Mutations in a minibinder against a MarR family regulator

The target is a DNA-binding transcriptional regulator of the MarR family, from Actinomycetota.

Target sequence: MMSEKLTTVSAELPQPDANLGYLFRLANQRFRALLDEALEDLEMSAQEYGILSVFETRPELSTSELARISQVTRQTMHTSILGLEAAGLLERRARNPRVVLVRPTERGRRCLELATSRVRTAERAALVGLSHEDEQTVRAWLANVAAIAPSRDDATRRRQDAP

Starting binder sequence: MSEELTEEQKDVIEIRMARKLARQLRPLEDLTPEERAEVVEFYLENGYEYIDFGFDDPAEEEYAREAYRRIAEEVLEKIFEDIARRRQ

Here is the predicted structure of the unmutated complex.
Amino acid sequence: MMSEKLTTVSAELPQPDANLGYLFRLANQRFRALLDEALEDLEMSAQEYGILSVFETRPELSTSELARISQVTRQTMHTSILGLEAAGLLERRARNPRVVLVRPTERGRRCLELATSRVRTAERAALVGLSHEDEQTVRAWLANVAAIAPSRDDATRRRQDAP
Amino acid sequence: MSEELTEEQKDVIEIRMARKLARQLRPLEDLTPEERAEVVEFYLENGYEYIDFGFDDPAEEEYAREAYRRIAEEVLEKIFEDIARRRQ
């Protein structure tokens, strides 16, 4: 394990005029740490939350659909589903011999509600010091950036094929 | 000083106990369902009353013990359902 002194030195505030790529990477890194900390009392990882959160708007999905929506490999999805199922947060059932569906249990839905609340609190903490108007500007900017960043597979293929 | 646990506190404890039991049973994944049922029955009969769940608040510790018991019973029921299904 690296020394805490080395880690502490790297935690100094970044300069606001640093390049955007560096600021984005550092901000994402610190935001991820805020989420992991917020979910610690549920013993849930940010990855597990990402998977479980898909069910906020979807009652039931195949494992393939879940992997695609969650943007994780099939191996990662398989491992995560096994862990969540073992904890009684997800359950699987066969629809037919070819299709296995996954859905949250009652405990899983309650866990998702708690996790979402912790994530919202962490997000509010990251927004401290911004006015409502500034927050809306930041959100709009992030959404715009996300909209011009194509998906890894489809957008790359489409850009190569477009006239 | 809490006289009564909130619903959120109870939910958090239940989730943690479910994950605790899952971790305790993970090394036993190679066992038959019948063997796993025996392990869970052992926890229900002999073990869970002596586990330190790690809560400083005695109310939380007692709720954790009760939640662990209920969750172990649920797991045992699912194991028995699986056994019955396989024998059909």

All structures and binding effects described here are computed and await confirmation by experiment.

The first candidate changes Arg19 to Met and Asp82 to Glu: a better binder than the starting design, as predicted. Arg19, in the binder's first helix, forms a salt bridge with target Glu48 and a hydrogen bond to the backbone of target Glu43. Met19 gives up both but still rests against Glu43, while binder Arg23 takes over these polar contacts in place of its own salt bridge. Position 82, in the third helix, makes no lasting contact either way. Methionine may suit the partly nonpolar surface beside Glu43, although its effect is not isolated. This candidate becomes the reference, the design on which further mutations are made.

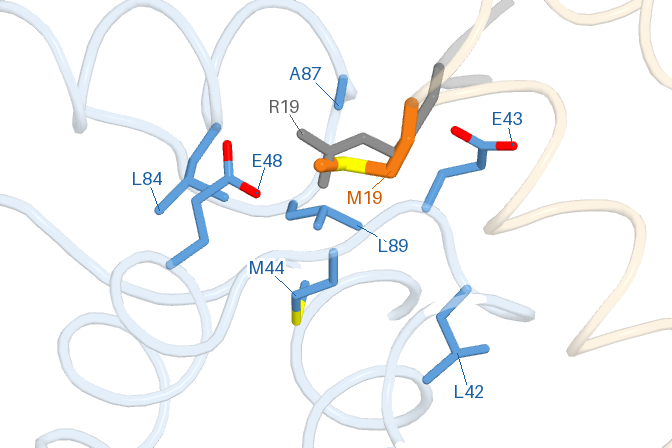
Arg19 to Met near target Glu43, Met44 and Glu48, with the old side chain in gray, the new one in orange and target residues in blue. These views use one predicted model apiece and draw its polar contacts as dashes; the discussion ignores those that don't recur across predictions.

Combining Asp11 to Arg with Arg16 to Leu is predicted to weaken binding greatly. In the reference, these first-helix residues form salt bridges, Asp11 with target Arg110 and Arg16 with target Glu43. The candidate has no reliable modelled placement, so its contacts are unknown. Plausibly, both charge pairs are lost and Arg11 repels Arg110.

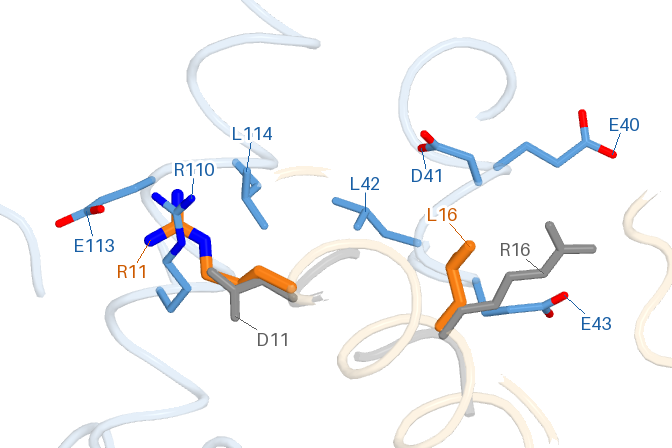
Arg16 to Leu and Asp11 to Arg, superposed on the reference, with target Glu43 and Arg110.

After Val12 to Gln and Arg23 to Val, the binder is expected to hold the target far more loosely than the reference does. Val12, in the first helix, sits against target Leu42 and Leu114, and Arg23 bonds to the Glu43 backbone and Glu48. No dependable complex emerges. Valine cannot supply the polar bonds of arginine, and glutamine may fit the leucines poorly.

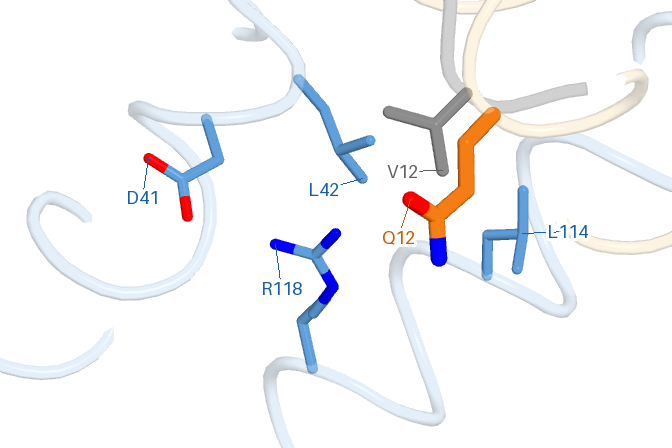
Val12 to Gln beside target Leu42 and Leu114.

Owing to Val12 to Phe and Ile71 to Leu, the modelled complex weakens sharply. Its geometry is uncertain. Ile71, in the third helix, only grazes target Arg107 and its replacement is conservative, so a phenyl ring crowding target Leu42 and Leu114 is the likelier, though unproven, cause.

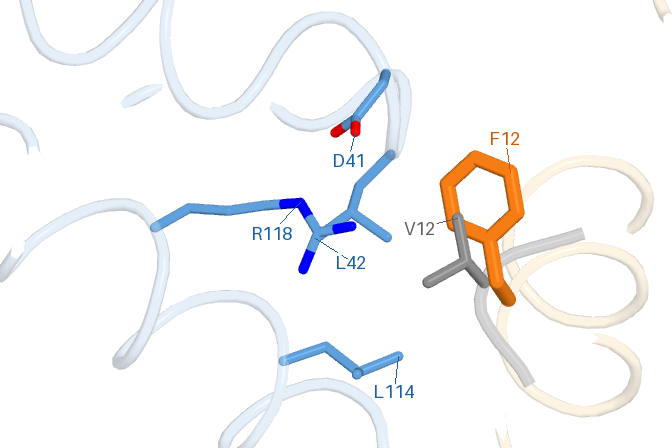
Val12 to Phe with target Leu42, Leu114 and Arg118.

Given Val12 to Pro and Arg16 to Leu, the candidate is expected to fall far short of the reference in binding. It finds no convincing position on the target. Proline may distort the first helix where it meets target Leu42, and leucine again removes the charge that pairs with target Glu43.

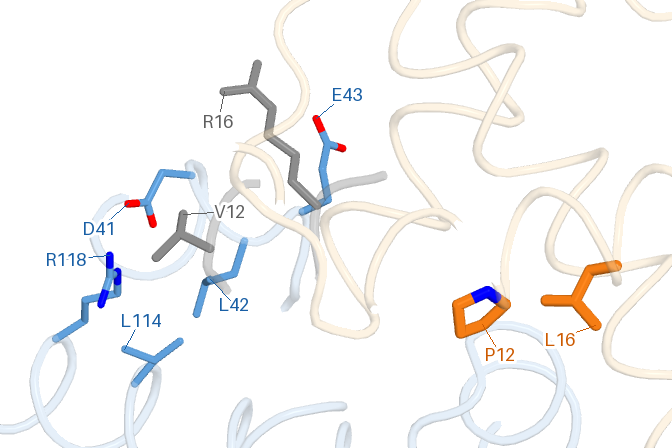
Val12 to Pro and Arg16 to Leu, overlaid on the reference, with target Leu42, Glu43 and Leu114.

Ala18 to Glu with Glu74 to Pro: essentially no change in predicted binding. Ala18, in the first helix, lies against target Ala87 and Arg107. Glu18 keeps the Ala87 contact and forms a salt bridge with Arg107, as binder Glu14 now does too, while Pro74 loses the bridge that Glu74 makes from the third helix. The exchange suggests that Arg107 can accept an acidic partner from either helix. The reference is retained.

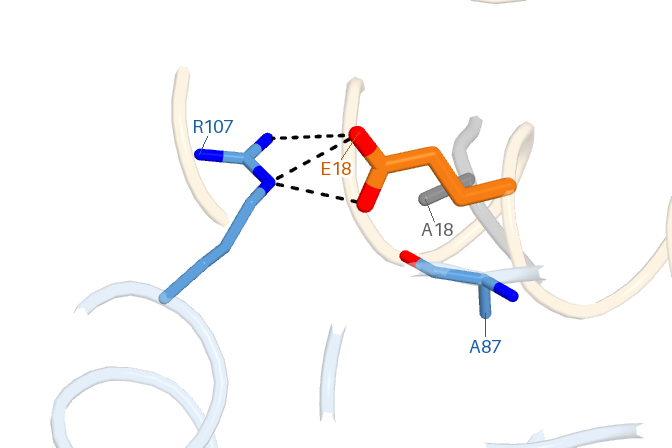
Ala18 to Glu with target Ala87 and Arg107.

The combination of Glu8 to Tyr, Ala18 to Ile and Met19 to Leu markedly weakens predicted binding. In the reference, these first-helix residues touch target Leu114, Ala87 and Arg107, and Glu43, respectively. The new complex cannot be modelled with confidence. Bulkier or branched side chains may not fit along this face, but no single mutation can be blamed.

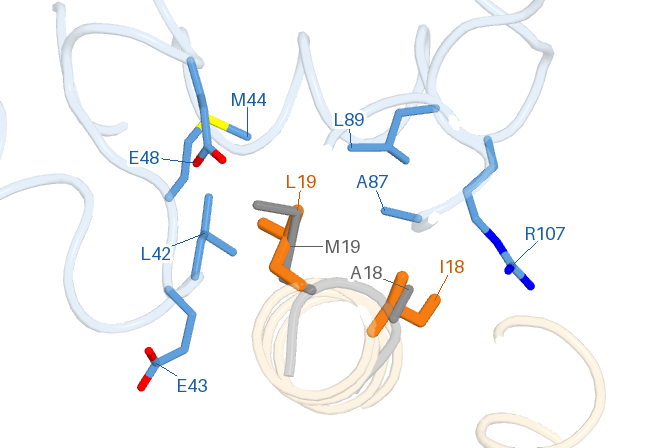
Met19 to Leu and Ala18 to Ile with target Glu43, Ala87 and Arg107.

After Val12 to Glu, Arg23 to Lys and Lys78 to Asn, the binder is predicted to hold the target more tightly than the reference does. Glu12 keeps the contact with target Leu42 and trades that with Leu114 for a salt bridge to Arg118, despite the nearby negative charge of Asp41. Lys23 retains the hydrogen bond to the Glu43 backbone but loses Glu48. In the third helix, where Lys78 has no stable partner, Asn78 rests on target Ala86 and hydrogen bonds to the backbone of Glu85 and Ala86. Binder Met19 also reaches target Met44 and Leu84. These gains presumably outweigh the losses, which include the salt bridge of binder Arg16. All three mutations enter the reference.

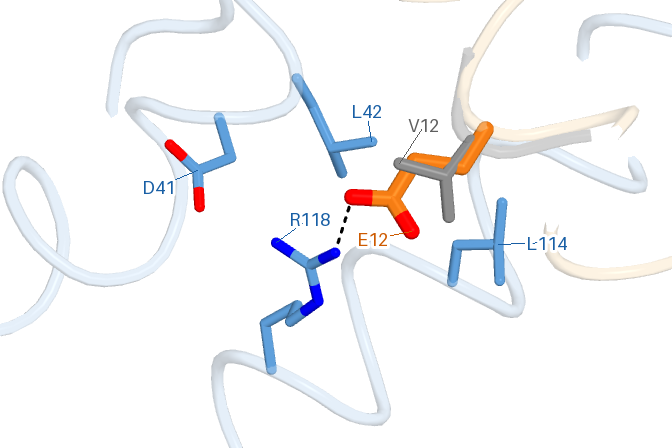
Val12 to Glu among target Asp41, Leu42, Leu114 and Arg118.

Owing to Glu12 to Gln, Ile71 to Ala and Glu74 to Lys, the complex is computed to weaken severely. No trustworthy arrangement is found. Glutamine lacks the charge that pairs with target Arg118, and Lys74 would put a positive charge where glutamate pairs with target Arg107. Ile71 has only marginal target contact, but alanine could loosen the binder's own packing.

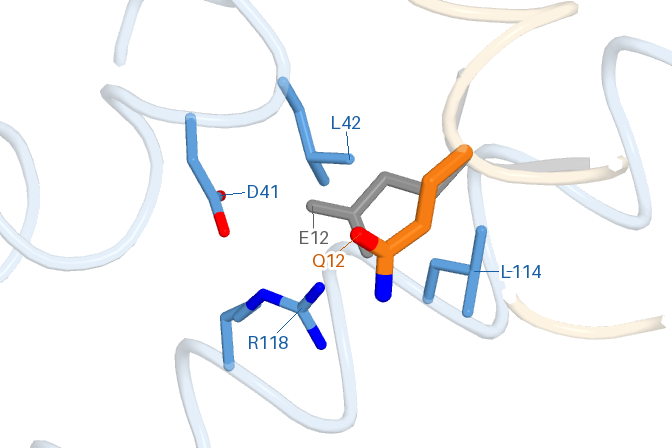
Glu12 to Gln with target Asp41, Leu42 and Arg118.

Given Glu8 to Asp, Arg70 to Tyr and Ile79 to Val, the candidate is expected roughly to equal the reference in binding. Asp8 stays against target Leu114 and adds a salt bridge with Arg110. In the third helix, Tyr70 removes a positive charge near target Arg107 but scarcely touches it, and Val79 meets target Ala86 as isoleucine does. Binder Arg16 loses contact with target Asp41 and Leu42, which may offset the gains. The mutations are not kept.

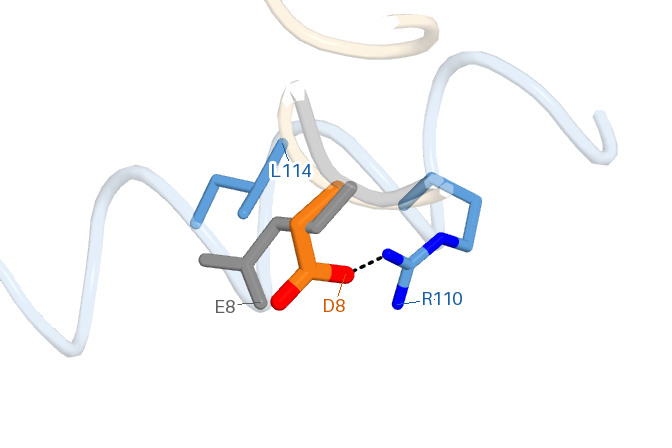
Glu8 to Asp with target Arg110 and Leu114.

Glu8 to Phe, Glu14 to Asp and Arg70 to Gln: a much worse predicted binder. Its placement is unresolved. Glu14 only brushes target Arg107, and Gln70 should relieve repulsion from that residue. Suspicion therefore falls on the ring at position 8, beside target Leu114, particularly as the Tyr8 candidate also fares badly.

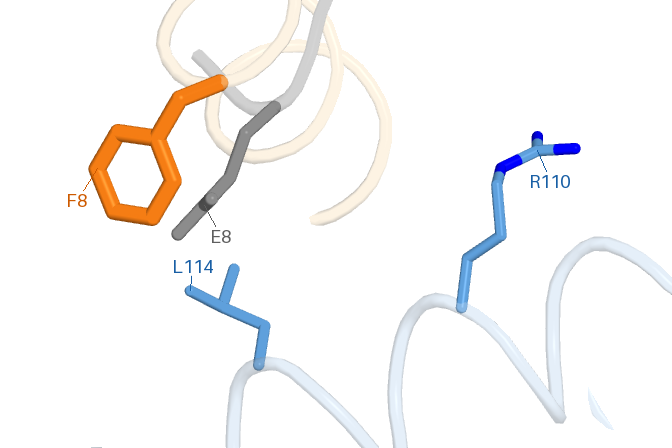
Glu8 to Phe with target Arg110 and Leu114.

Pairing Arg26 to Thr with Arg85 to Gln strongly weakens computed binding. In the reference, Arg26 extends from the first helix across target Leu82, Gly83 and Ala86. Arg85, in the third helix, forms a salt bridge with target Glu85, though it lies near target Arg92. The candidate yields no reliable complex, perhaps because threonine is too short to cover that surface and glutamine is uncharged.

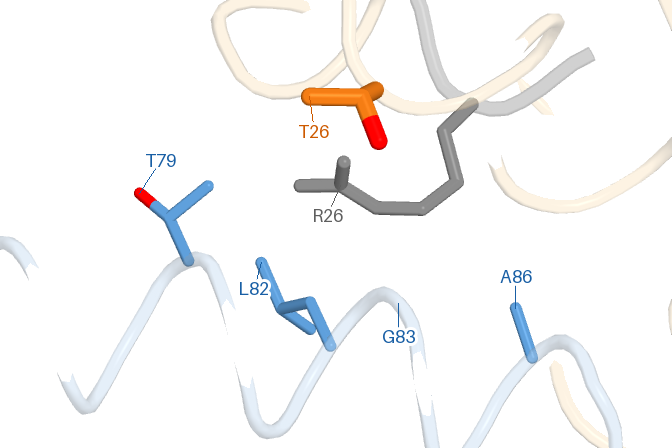
Arg26 to Thr with target Leu82, Gly83 and Ala86.

After Glu12 to Arg and Glu14 to Leu, the modelled hold on the target is far looser than that of the reference. The new contacts cannot be assigned. Arg12 might pair with target Asp41, but it would also face Arg118 with a like charge, and Leu14 removes an acid near target Arg107. Both probably suit this basic patch poorly.

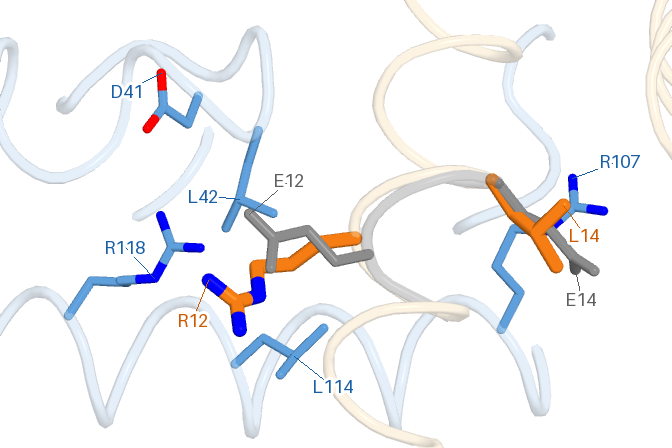
Glu12 to Arg and Glu14 to Leu, superposed on the reference, with target Asp41, Arg107 and Arg118.

Owing to Glu29 to Tyr and Asp52 to Lys, the predicted complex strengthens. Neither original residue has a persistent target contact. Tyr29, in the first helix, lightly touches target Leu82 and Ala86, while Lys52, in a loop, still has no partner. Binder Glu82 gains a salt bridge with target Arg92, and binder Arg26 leaves target Leu82. These small shifts do not clearly explain the gain. The candidate becomes the reference.

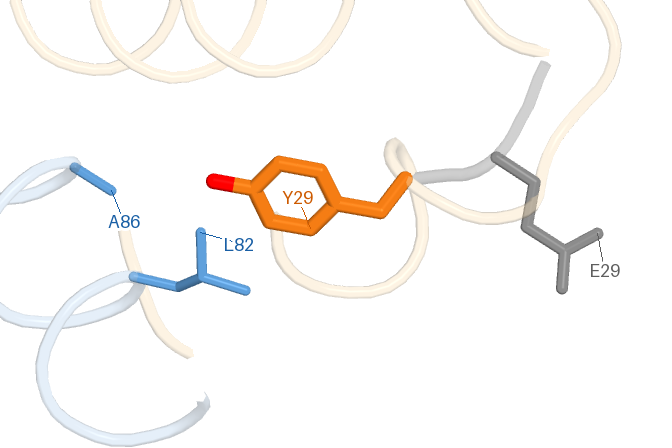
Glu29 to Tyr with target Leu82 and Ala86.

Given Ile15 to Leu and Arg85 to Asn, the candidate is expected to fall short of the reference in binding. Ile15, in the first helix, lies against target Arg107 and Cys111. Leu15 keeps Cys111 but exchanges Arg107 for Leu42 and Leu89. Asn85 escapes the like charge of target Arg92 but makes no lasting contact. The contacts offer no clear reason for the decline, and neither mutation is kept.

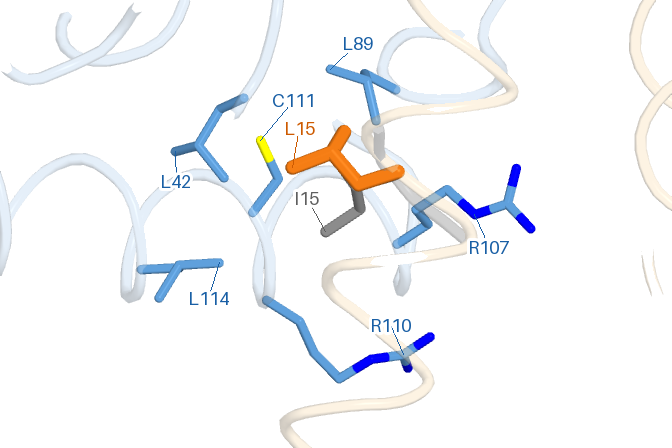
Ile15 to Leu with target Leu42, Leu89, Arg107 and Cys111.

The best design overall carries Val12 to Glu, Arg19 to Met, Arg23 to Lys, Glu29 to Tyr, Asp52 to Lys, Lys78 to Asn and Asp82 to Glu. It is predicted to bind far better than the starting design, with a confidently modelled interface.

Final binder sequence: MSEELTEEQKDEIEIRMAMKLAKQLRPLYDLTPEERAEVVEFYLENGYEYIKFGFDDPAEEEYAREAYRRIAEEVLENIFEEIARRRQ

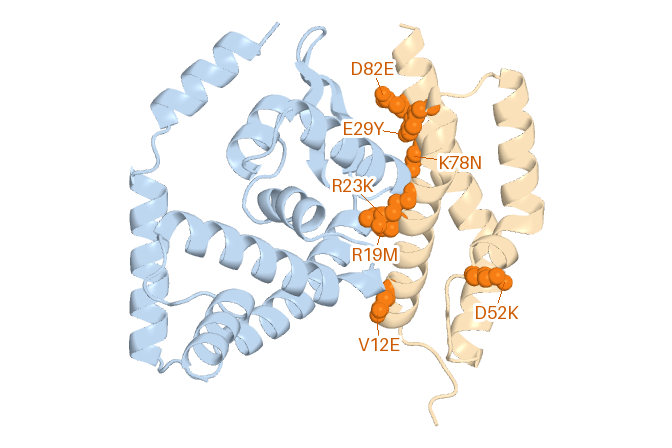
The whole final complex, with the target in pale blue, the binder in pale orange and side chains that differ from the start as orange spheres.

For this target, the predictions favor a binder whose first helix carries most of the interface, supported by the third. Acidic residues at binder positions 11, 12, 14 and 74 pair with target Arg110, Arg118 and Arg107, and Glu82 pairs with target Arg92. A nonpolar center of binder Ile15, Ala18, Met19 and Ala22 covers target Cys111, Met44, Leu84, Ala86, Ala87 and Leu89. Long basic side chains at binder positions 16 and 23 suit the stretch from target Asp41 to Glu43, and binder Asn78 supplies hydrogen bonds to the backbone of target Glu85 and Ala86.

The predictions argue against aromatic rings at binder positions 8 and 12, glutamine or proline at 12, positive charges at 11, 12 and 74, and replacing the arginines at 16, 23, 26 and 85 with shorter, neutral residues. Because every candidate combines mutations, each of these preferences remains an inference.